# Fitting a minibinder to a Yersinia DUF4222 protein

The surface covered by this binder ran across a few strands of the target, from a loop bearing a tyrosine and a histidine to a short helix, with charged side chains scattered throughout. The target was a DUF4222 domain-containing protein from Yersinia, possibly just one domain of it, and the binder was a helical miniprotein of 94 residues.

Target sequence: MTNPGTTTTNPLQLLDRYYKDKRGIRVHVIRYDSTTGEVIYLRDDYEHGELTKPIRRFRAEFTEVVI

Starting binder: MSKKQLERLVIAIMDQLGDFMIRYLRSKDPAFKRRNRARFSRYQRIFARLAYRYVRRNPAIRRNFRRIYRRLKRLGKKAEPFLDNLDDVLDDDD

Predicted complex (target, then binder):
Amino acid sequence: MTNPGTTTTNPLQLLDRYYKDKRGIRVHVIRYDSTTGEVIYLRDDYEHGELTKPIRRFRAEFTEVVI
Amino acid sequence: MSKKQLERLVIAIMDQLGDFMIRYLRSKDPAFKRRNRARFSRYQRIFARLAYRYVRRNPAIRRNFRRIYRRLKRLGKKAEPFLDNLDDVLDDDD
Repeated sequence: MTNPGTTTTNPLQLLDRYYKDKRGIRVHVIRYDSTTGEVIYLRDDYEHGELTKPIRRFRAEFTEVVI
Repeated sequence: MSKKQLERLVIAIMDQLGDFMIRYLRSKDPAFKRRNRARFSRYQRIFARLAYRYVRRNPAIRRNFRRIYRRLKRLGKKAEPFLDNLDDVLDDDD
């Protein structure tokens, strides 16, 4: 019963969770900008503000850290 | 706006954003950094958005992006997390 707009994960499910990339860099997703389609996230060793990446690129490179 | 006008505008904006980001990251003045923290955060997000939107498909913008990227890379660890965030903009293999 999946049709037009076949399943895409709800971007809001990314919020307030931790992720890591292939090198183990840990990030914390704090917002999603639906106007731009971008995930906004923090990185522990980066003090200069919020980083942003298109959601498709974020999902391709980051995996949730399950505690 | 024509395609060429847009190209020139994006290049000019990215140059201005890049120049500010470099000045901010190089600064050792705590007051300057406090005063400009929100602006830097905003500017780096705009720079990233423009890079993801235009660099892959526009050779002139890509060439200018690479020039700015190299300037930021010379800052070493100060810029590394921001540049790492953009690493896949330069690659067409997504």

All structures and outcomes here were predicted by computer, and none was checked by experiment. Each candidate carried a pair of substitutions and was compared with the template, the best design up to that point.

## Helix 4 and the central strand

The first candidate was Lys78Pro + Asn85Ser. Binder Lys78 only grazed the target's Tyr46 and His48, while Asn85 hydrogen-bonded to target Tyr41, Thr52 and Lys53 and rested on Leu51. The pair ranked far better and became the template. Pro78 remained peripheral, and Ser85 kept just the Leu51 packing and the backbone bond to Lys53. Nearby, binder Asp84 settled against target Arg23, and Asp87 paired with target Lys22. Helix 4 may have seated more comfortably, though neither substitution could be credited alone.

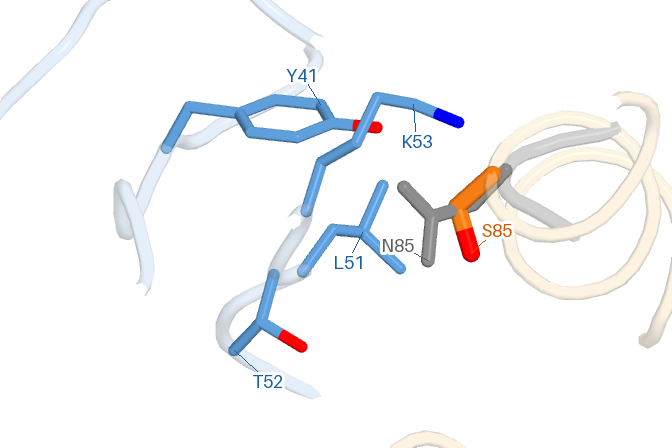
Asn85Ser beside target Tyr41, Leu51, Thr52 and Lys53, with the old side chain gray, the new one orange and target residues blue. Here and below, any dashes link polar atoms that lie close in one sampled model; the description keeps to bonds found in a majority of the models.

## The histidine loop and the basic patch

Phe40Trp + Asp88Arg altered both ends of the interface. Binder Phe40 lay against target His48, and Asp88 formed salt bridges with target Lys53 and Arg57. This candidate scored far below the template, and the model could not place it reliably. An arginine facing positive charges could have been repelled, and tryptophan may have crowded the histidine.

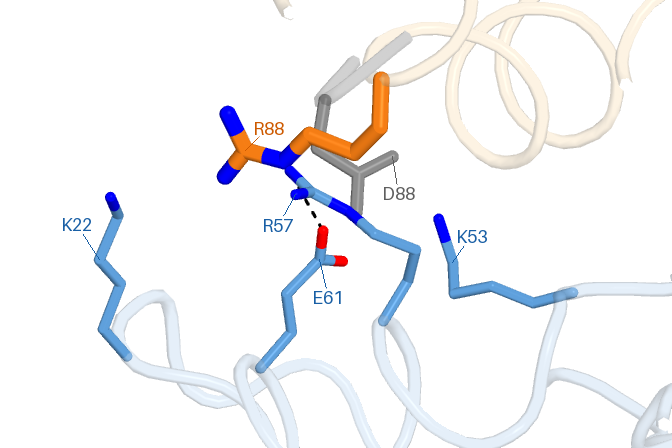
Asp88Arg with target Lys22, Lys53, Arg57 and Glu61.

In Phe40Leu + Gln44Lys, the binder's ring on target His48 was exchanged along with a glutamine that bonded to target Tyr46 and the Glu50 backbone. Predicted binding was reduced. Leu40 still met His48, and Lys44 bonded to the backbones of His48 and Glu50, but no longer engaged Tyr46. Binder Tyr24 also slipped off His48, suggesting a looser hold on this loop.

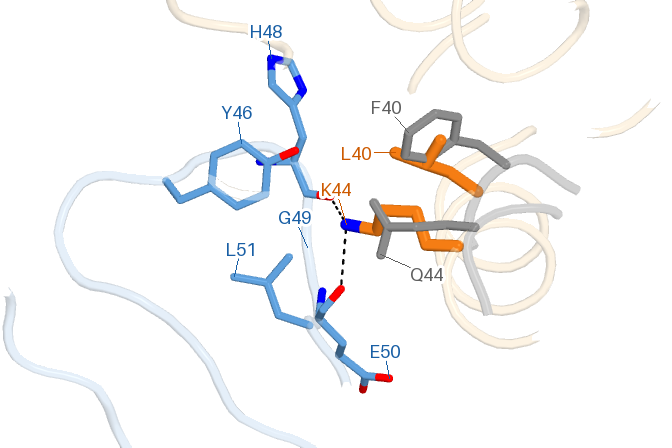
Phe40Leu + Gln44Lys along target Tyr46, His48, Glu50 and Leu51.

Leu25Lys + Arg37Ile replaced a binder leucine touching target His48 and an arginine bonded to the target's Glu47 backbone. It ranked worse. Lys25 packed against Tyr46 and hydrogen-bonded to it, while Ile37 leaned on His48. Isoleucine cannot supply arginine's hydrogen bond, which may have mattered, but the new contacts left the decline largely unexplained.

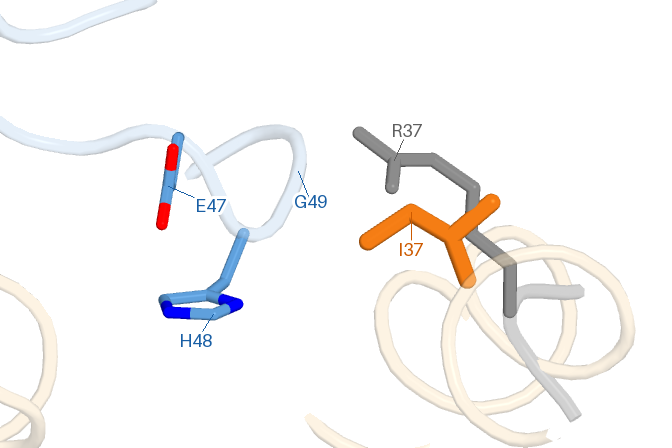
Arg37Ile near target Glu47, His48 and Gly49.

## The charged rim and the strand beside it

Next came Arg49Met + Asp88Ile. Binder Arg49 touched target Thr36 and paired with Glu38, while Asp88 held target Lys53 and Arg57. The combination was predicted to be very harmful. Neither hydrophobic replacement found a lasting partner, and binder Tyr52 lost its bond to Lys53 and its packing on Arg57. Giving up salt bridges without getting packing in return was the likely cost.

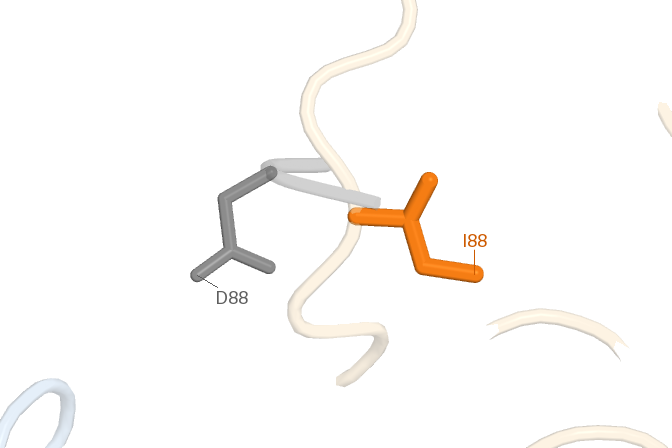
Asp88Ile, with the old binder laid onto the new pose and no target residue near enough to draw.

Binder Asp84, salt-bridged to target Arg23 and Arg43, was changed in Asp84Tyr + Leu86Asn, together with a leucine that only brushed target Lys53. The result ranked far worse, with no dependable binding pose. Tyrosine could not balance the arginines' charge, and a polar residue at 86 may have unsettled the binder's own packing.

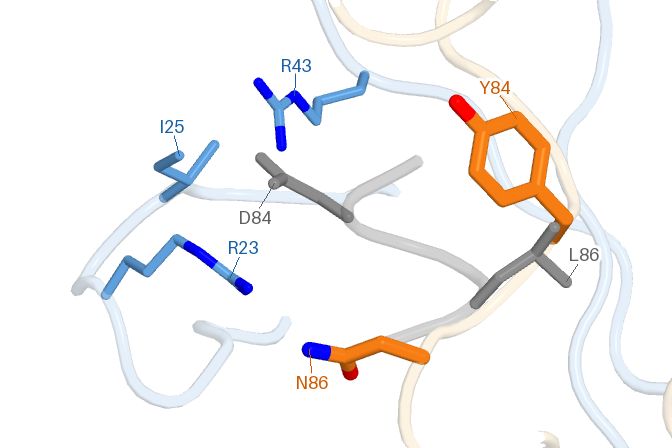
Asp84Tyr + Leu86Asn laid onto the earlier design's pose, with target Arg23, Ile25 and Arg43.

Arg45His + Phe82Glu concerned the middle of the site. There, binder Arg45 paired with target Glu50 and lay over Thr52, and Phe82 covered target Tyr46 and Leu51. Predicted binding fell sharply, and the placement became uncertain. Glutamate probably suited that greasy patch poorly, while histidine lacked arginine's reach and reliable charge.

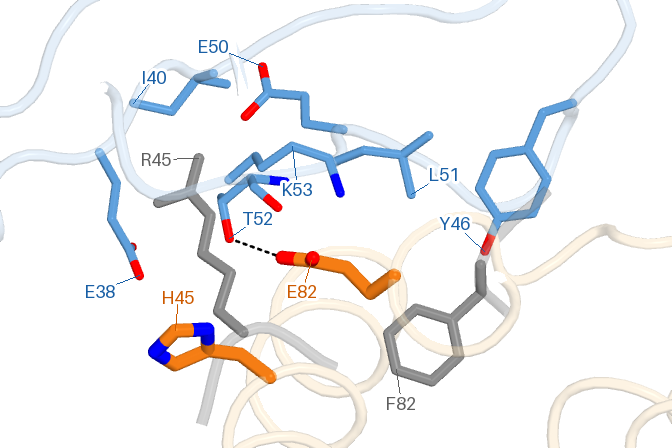
Arg45His + Phe82Glu among target Glu38, Tyr46, Glu50, Leu51 and Thr52.

Lys33Glu + Ala48Lys involved two binder residues with only glancing contacts, to target His48 and Thr52 respectively. It scored far below the template. Glu33 had no stable partner, and Lys48 hydrogen-bonded to Thr52. However, binder Arg45 lost Thr52, and Arg49 lost target Thr36 and Glu38. The long lysine seemed to have displaced its neighbours from the strands.

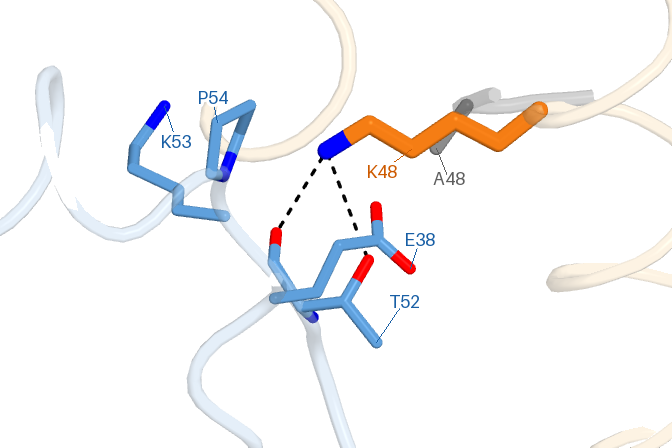
Ala48Lys with target Glu38, Thr52, Lys53 and Pro54.

Asp84Ile + Val89Met replaced the binder aspartate between target Arg23 and Arg43, plus a valine at the fringe of target Arg57. This pair was predicted to be strongly harmful, and no trustworthy pose emerged. As with tyrosine, an uncharged side chain at 84 accompanied a steep drop. That pointed to a need for the acid, although both candidates carried a second substitution.

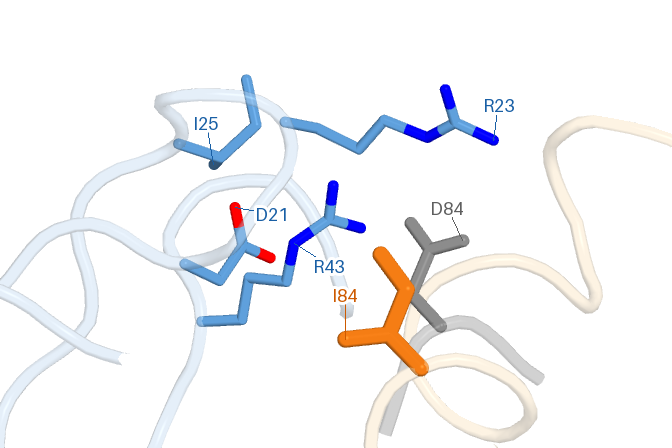
Asp84Ile near target Asp21, Arg23, Ile25 and Arg43.

## From the loop to the target's helix

In the template, binder Arg37 bonded to the target's Glu47 backbone, and Tyr52 bonded to target Lys53 while lying on Pro54 and Arg57. Arg37Asn + Tyr52Trp changed both and ranked worse. The shorter Asn37 hardly reached the loop. Trp52 preserved the packing but not the bond to Lys53, so lost hydrogen bonds at either position could have been responsible.

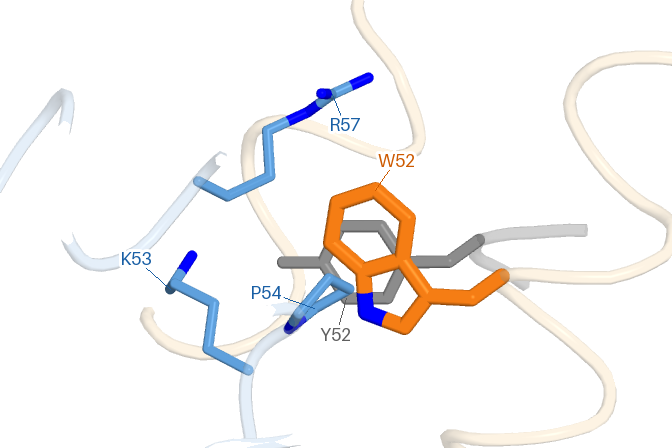
Tyr52Trp against target Lys53, Pro54 and Arg57.

Gln44Phe + Ser85Val exchanged the binder's polar links to target Tyr46 and Glu50, and the serine beside target Leu51 and Lys53. Predicted binding was greatly reduced, leaving the pose unresolved. Phenylalanine could not reproduce glutamine's hydrogen bonds, and branched valine may have sat awkwardly where the helix approached the strand.

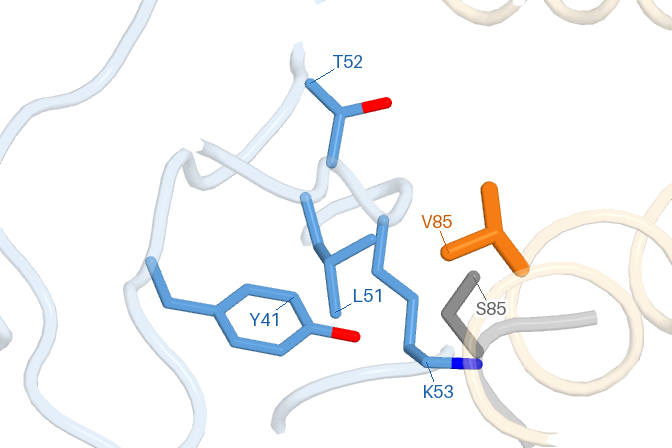
Ser85Val beside target Tyr41, Leu51, Thr52 and Lys53.

Tyr24Val + Asp91Asn addressed the outer edges, where binder Tyr24 rested on target His48 and the backbone of Asp91 bonded to target Arg57. The candidate scored below the template. Both replacements barely reached those partners, and binder Arg49 and Tyr52 lost contacts too. Valine was probably too short to stand in for the ring, and neutral asparagine may have drawn the tail less toward Arg57.

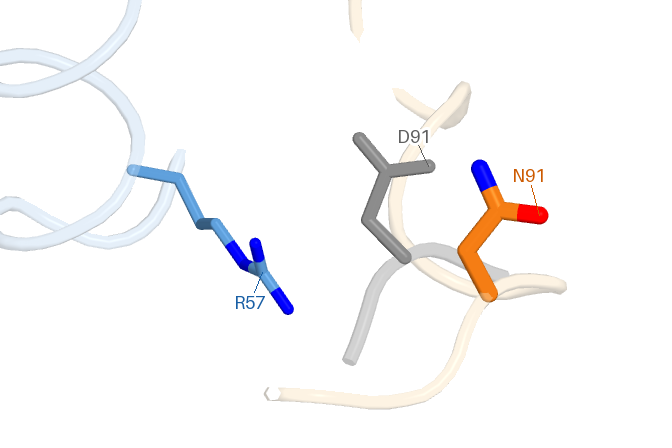
Asp91Asn next to target Arg57.

Leu25Val + Pro78Met swapped a binder leucine on target His48 and a proline just skirting Tyr46 and His48. Together they were predicted to be harmless, but brought no gain, so the template stayed. Val25 lost contact, while Met78 and binder Lys33 packed on His48 and Tyr24 hydrogen-bonded to it. The histidine apparently accepted cover from several directions, and proline was not indispensable at 78.

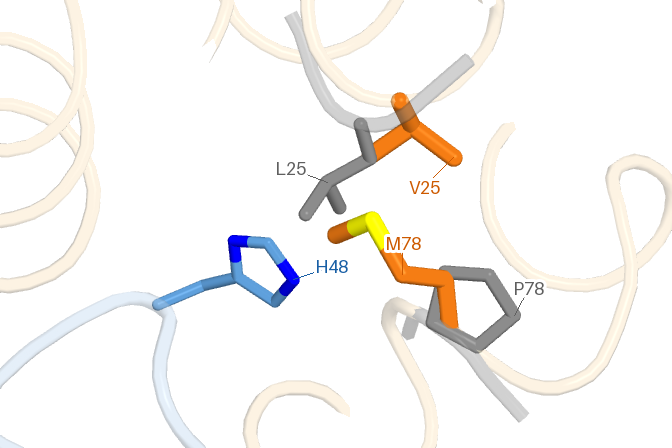
Leu25Val + Pro78Met around target His48.

Arg45Val + Tyr52Phe took away the binder arginine spanning target Glu50 and Thr52, and the hydroxyl of the tyrosine that met target Lys53, Pro54 and Arg57. It ranked far worse. Val45 scarcely touched the target, and Phe52 retained only Pro54. Reach at 45 and hydrogen bonding at 52 both looked valuable, though their shares could not be separated.

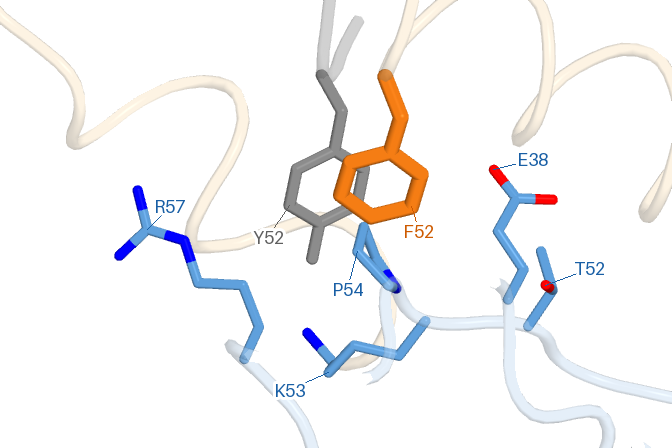
Tyr52Phe with target Glu38, Thr52, Lys53, Pro54 and Arg57.

## The loop around target Tyr46

Binder Pro81 nestled against target Arg43, Asp45 and Tyr46, and the Asp91 backbone bonded to target Arg57. With Pro81Arg + Asp91Ile, the design scored far below the template. Arg81 made hydrogen bonds to Arg43 and Asp45 and a salt bridge with target Glu47, while Ile91 lost contact. The added bonds did not explain the fall; proline's compact shape or the tail's attachment may have counted for more.

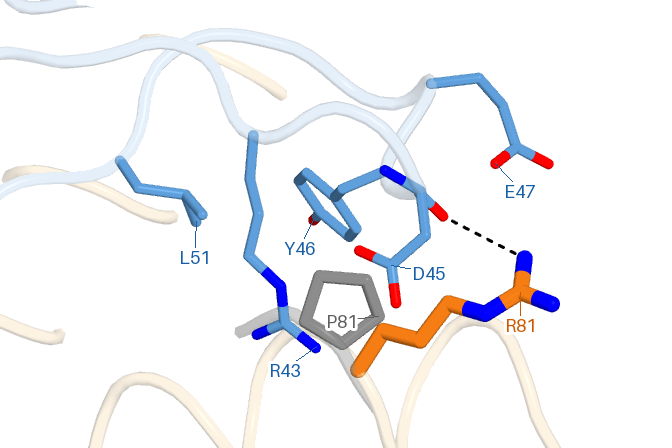
Pro81Arg with target Arg43, Asp45, Tyr46, Glu47 and Leu51.

Phe40His + Pro81Lys changed the same binder proline and the phenylalanine covering target His48. The pair was predicted to be very harmful, and the model found no convincing arrangement. A long, positive side chain at 81 had again accompanied a large loss, perhaps because it fitted poorly near target Arg43, though the more polar ring at 40 could also have contributed.

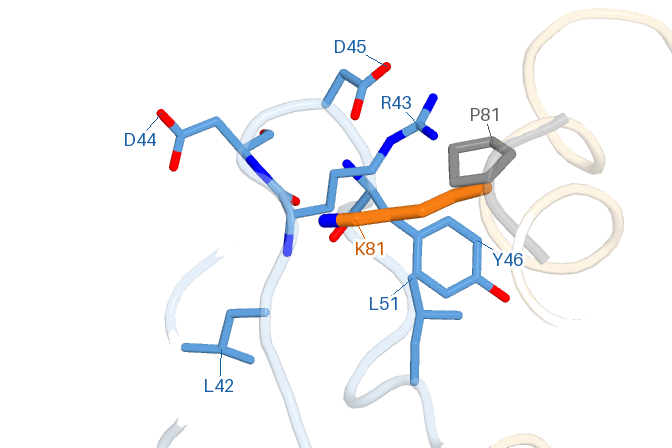
Pro81Lys laid onto the earlier design's pose, with target Arg43, Asp44, Asp45 and Tyr46.

## Both flanks of the central strand

Ser85Gln + Asp88Phe replaced the binder serine at target Leu51 and Lys53 and the aspartate paired with Lys53 and Arg57. Predicted binding was essentially unchanged, and the template was retained. Gln85 kept serine's contacts and added a bond to the target's Thr52 backbone. Phe88 lay on target Pro54 and Arg57, while binder Tyr52 shifted toward target Glu38 and Thr52. Unlike the isoleucine tried earlier, the flat ring found a surface, which may have offset the lost salt bridges.

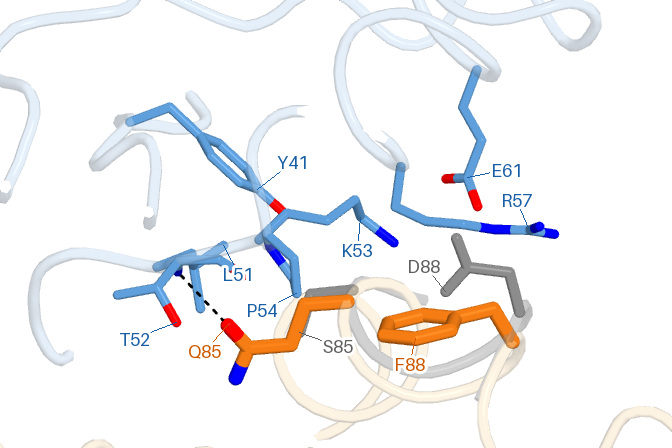
Ser85Gln + Asp88Phe along target Leu51, Thr52, Lys53, Pro54 and Arg57.

Leu25Tyr + Ala38Arg changed the binder leucine resting on target His48 and an alanine with no regular target partner. This candidate ranked better and became the new template. Tyr25 packed on both His48 and target Tyr46 and hydrogen-bonded to the latter, whereas Arg38 made no steady contact. Tyrosine was the likelier contributor, combining the contacts that leucine and lysine had made separately, although an indirect effect of Arg38 remained possible.

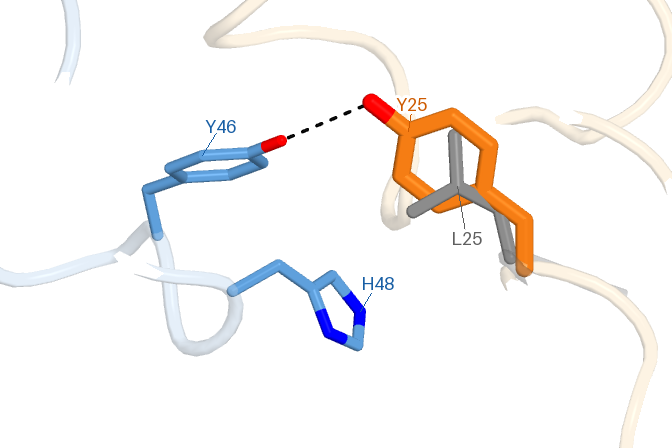
Leu25Tyr with target Tyr46 and His48.

Arg45Gly + Asp87Ser was built on that template, in which binder Arg45 lay on target Thr52 and Asp87 formed salt bridges with target Arg23 and Lys53. Predicted binding dropped steeply. Gly45 had no lasting contact, Ser87 only skimmed Lys53, and binder Tyr52 lost its hold on Lys53 and target Arg57. Glycine may have weakened helix 2 as well as removing packing, while serine gave up a well-matched charge.

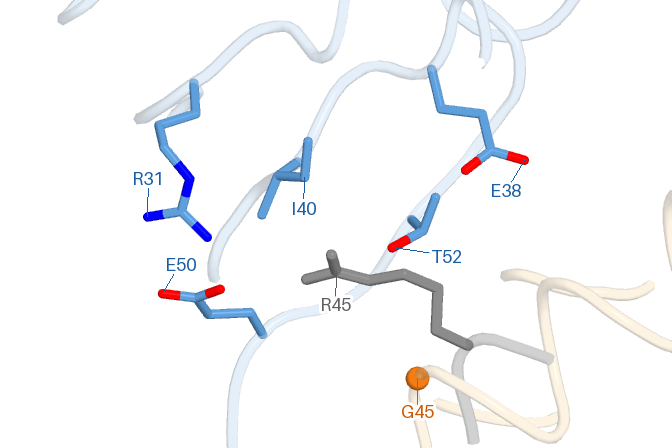
Arg45Gly near target Arg31, Glu38, Ile40, Glu50 and Thr52.

## What this surface asked of a binder

The best design carried Leu25Tyr + Ala38Arg + Lys78Pro + Asn85Ser. It ranked far better than the start, with a confidently predicted interface.

Final binder: MSKKQLERLVIAIMDQLGDFMIRYYRSKDPAFKRRNRRRFSRYQRIFARLAYRYVRRNPAIRRNFRRIYRRLKRLGKPAEPFLDSLDDVLDDDD

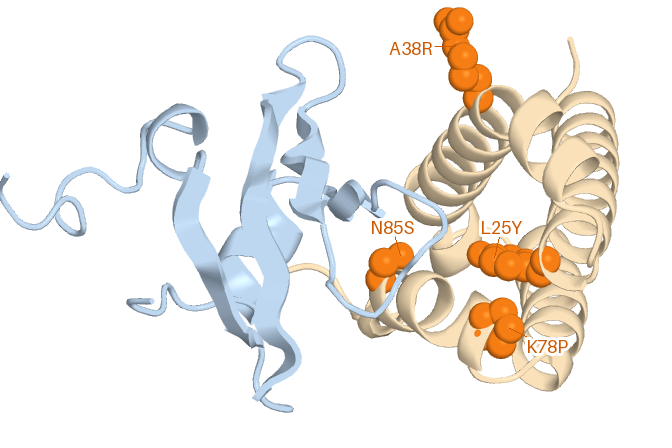
The whole final complex, with the target pale blue, the binder pale orange and side chains that differ from the start as orange spheres.

Since substitutions came in pairs, the preferences at single positions remained inferences. Around target Tyr46 and His48, the predictions favored aromatic rings at binder positions 24, 25, 40 and 82, a hydrogen-bonding glutamine at 44 and a compact proline at 81. Along the strands, they favored arginine at 45 over target Thr52, arginine at 49 opposite target Glu38, and tyrosine at 52 against target Lys53, Pro54 and Arg57.

Facing the target's Arg23, Arg43, Lys53 and Arg57, they favored aspartates at binder positions 84, 87 and 88, although phenylalanine at 88 was tolerated alongside glutamine at 85. Serine at 85 served in the best design.

The changes to avoid, on these predictions, were removing the acid at binder position 84, shortening the side chain at 45, putting positive charge at 81 or 88, and crowding 48 or placing valine at 85. Extra hydrogen bonds tended not to help when established contacts were lost along the way.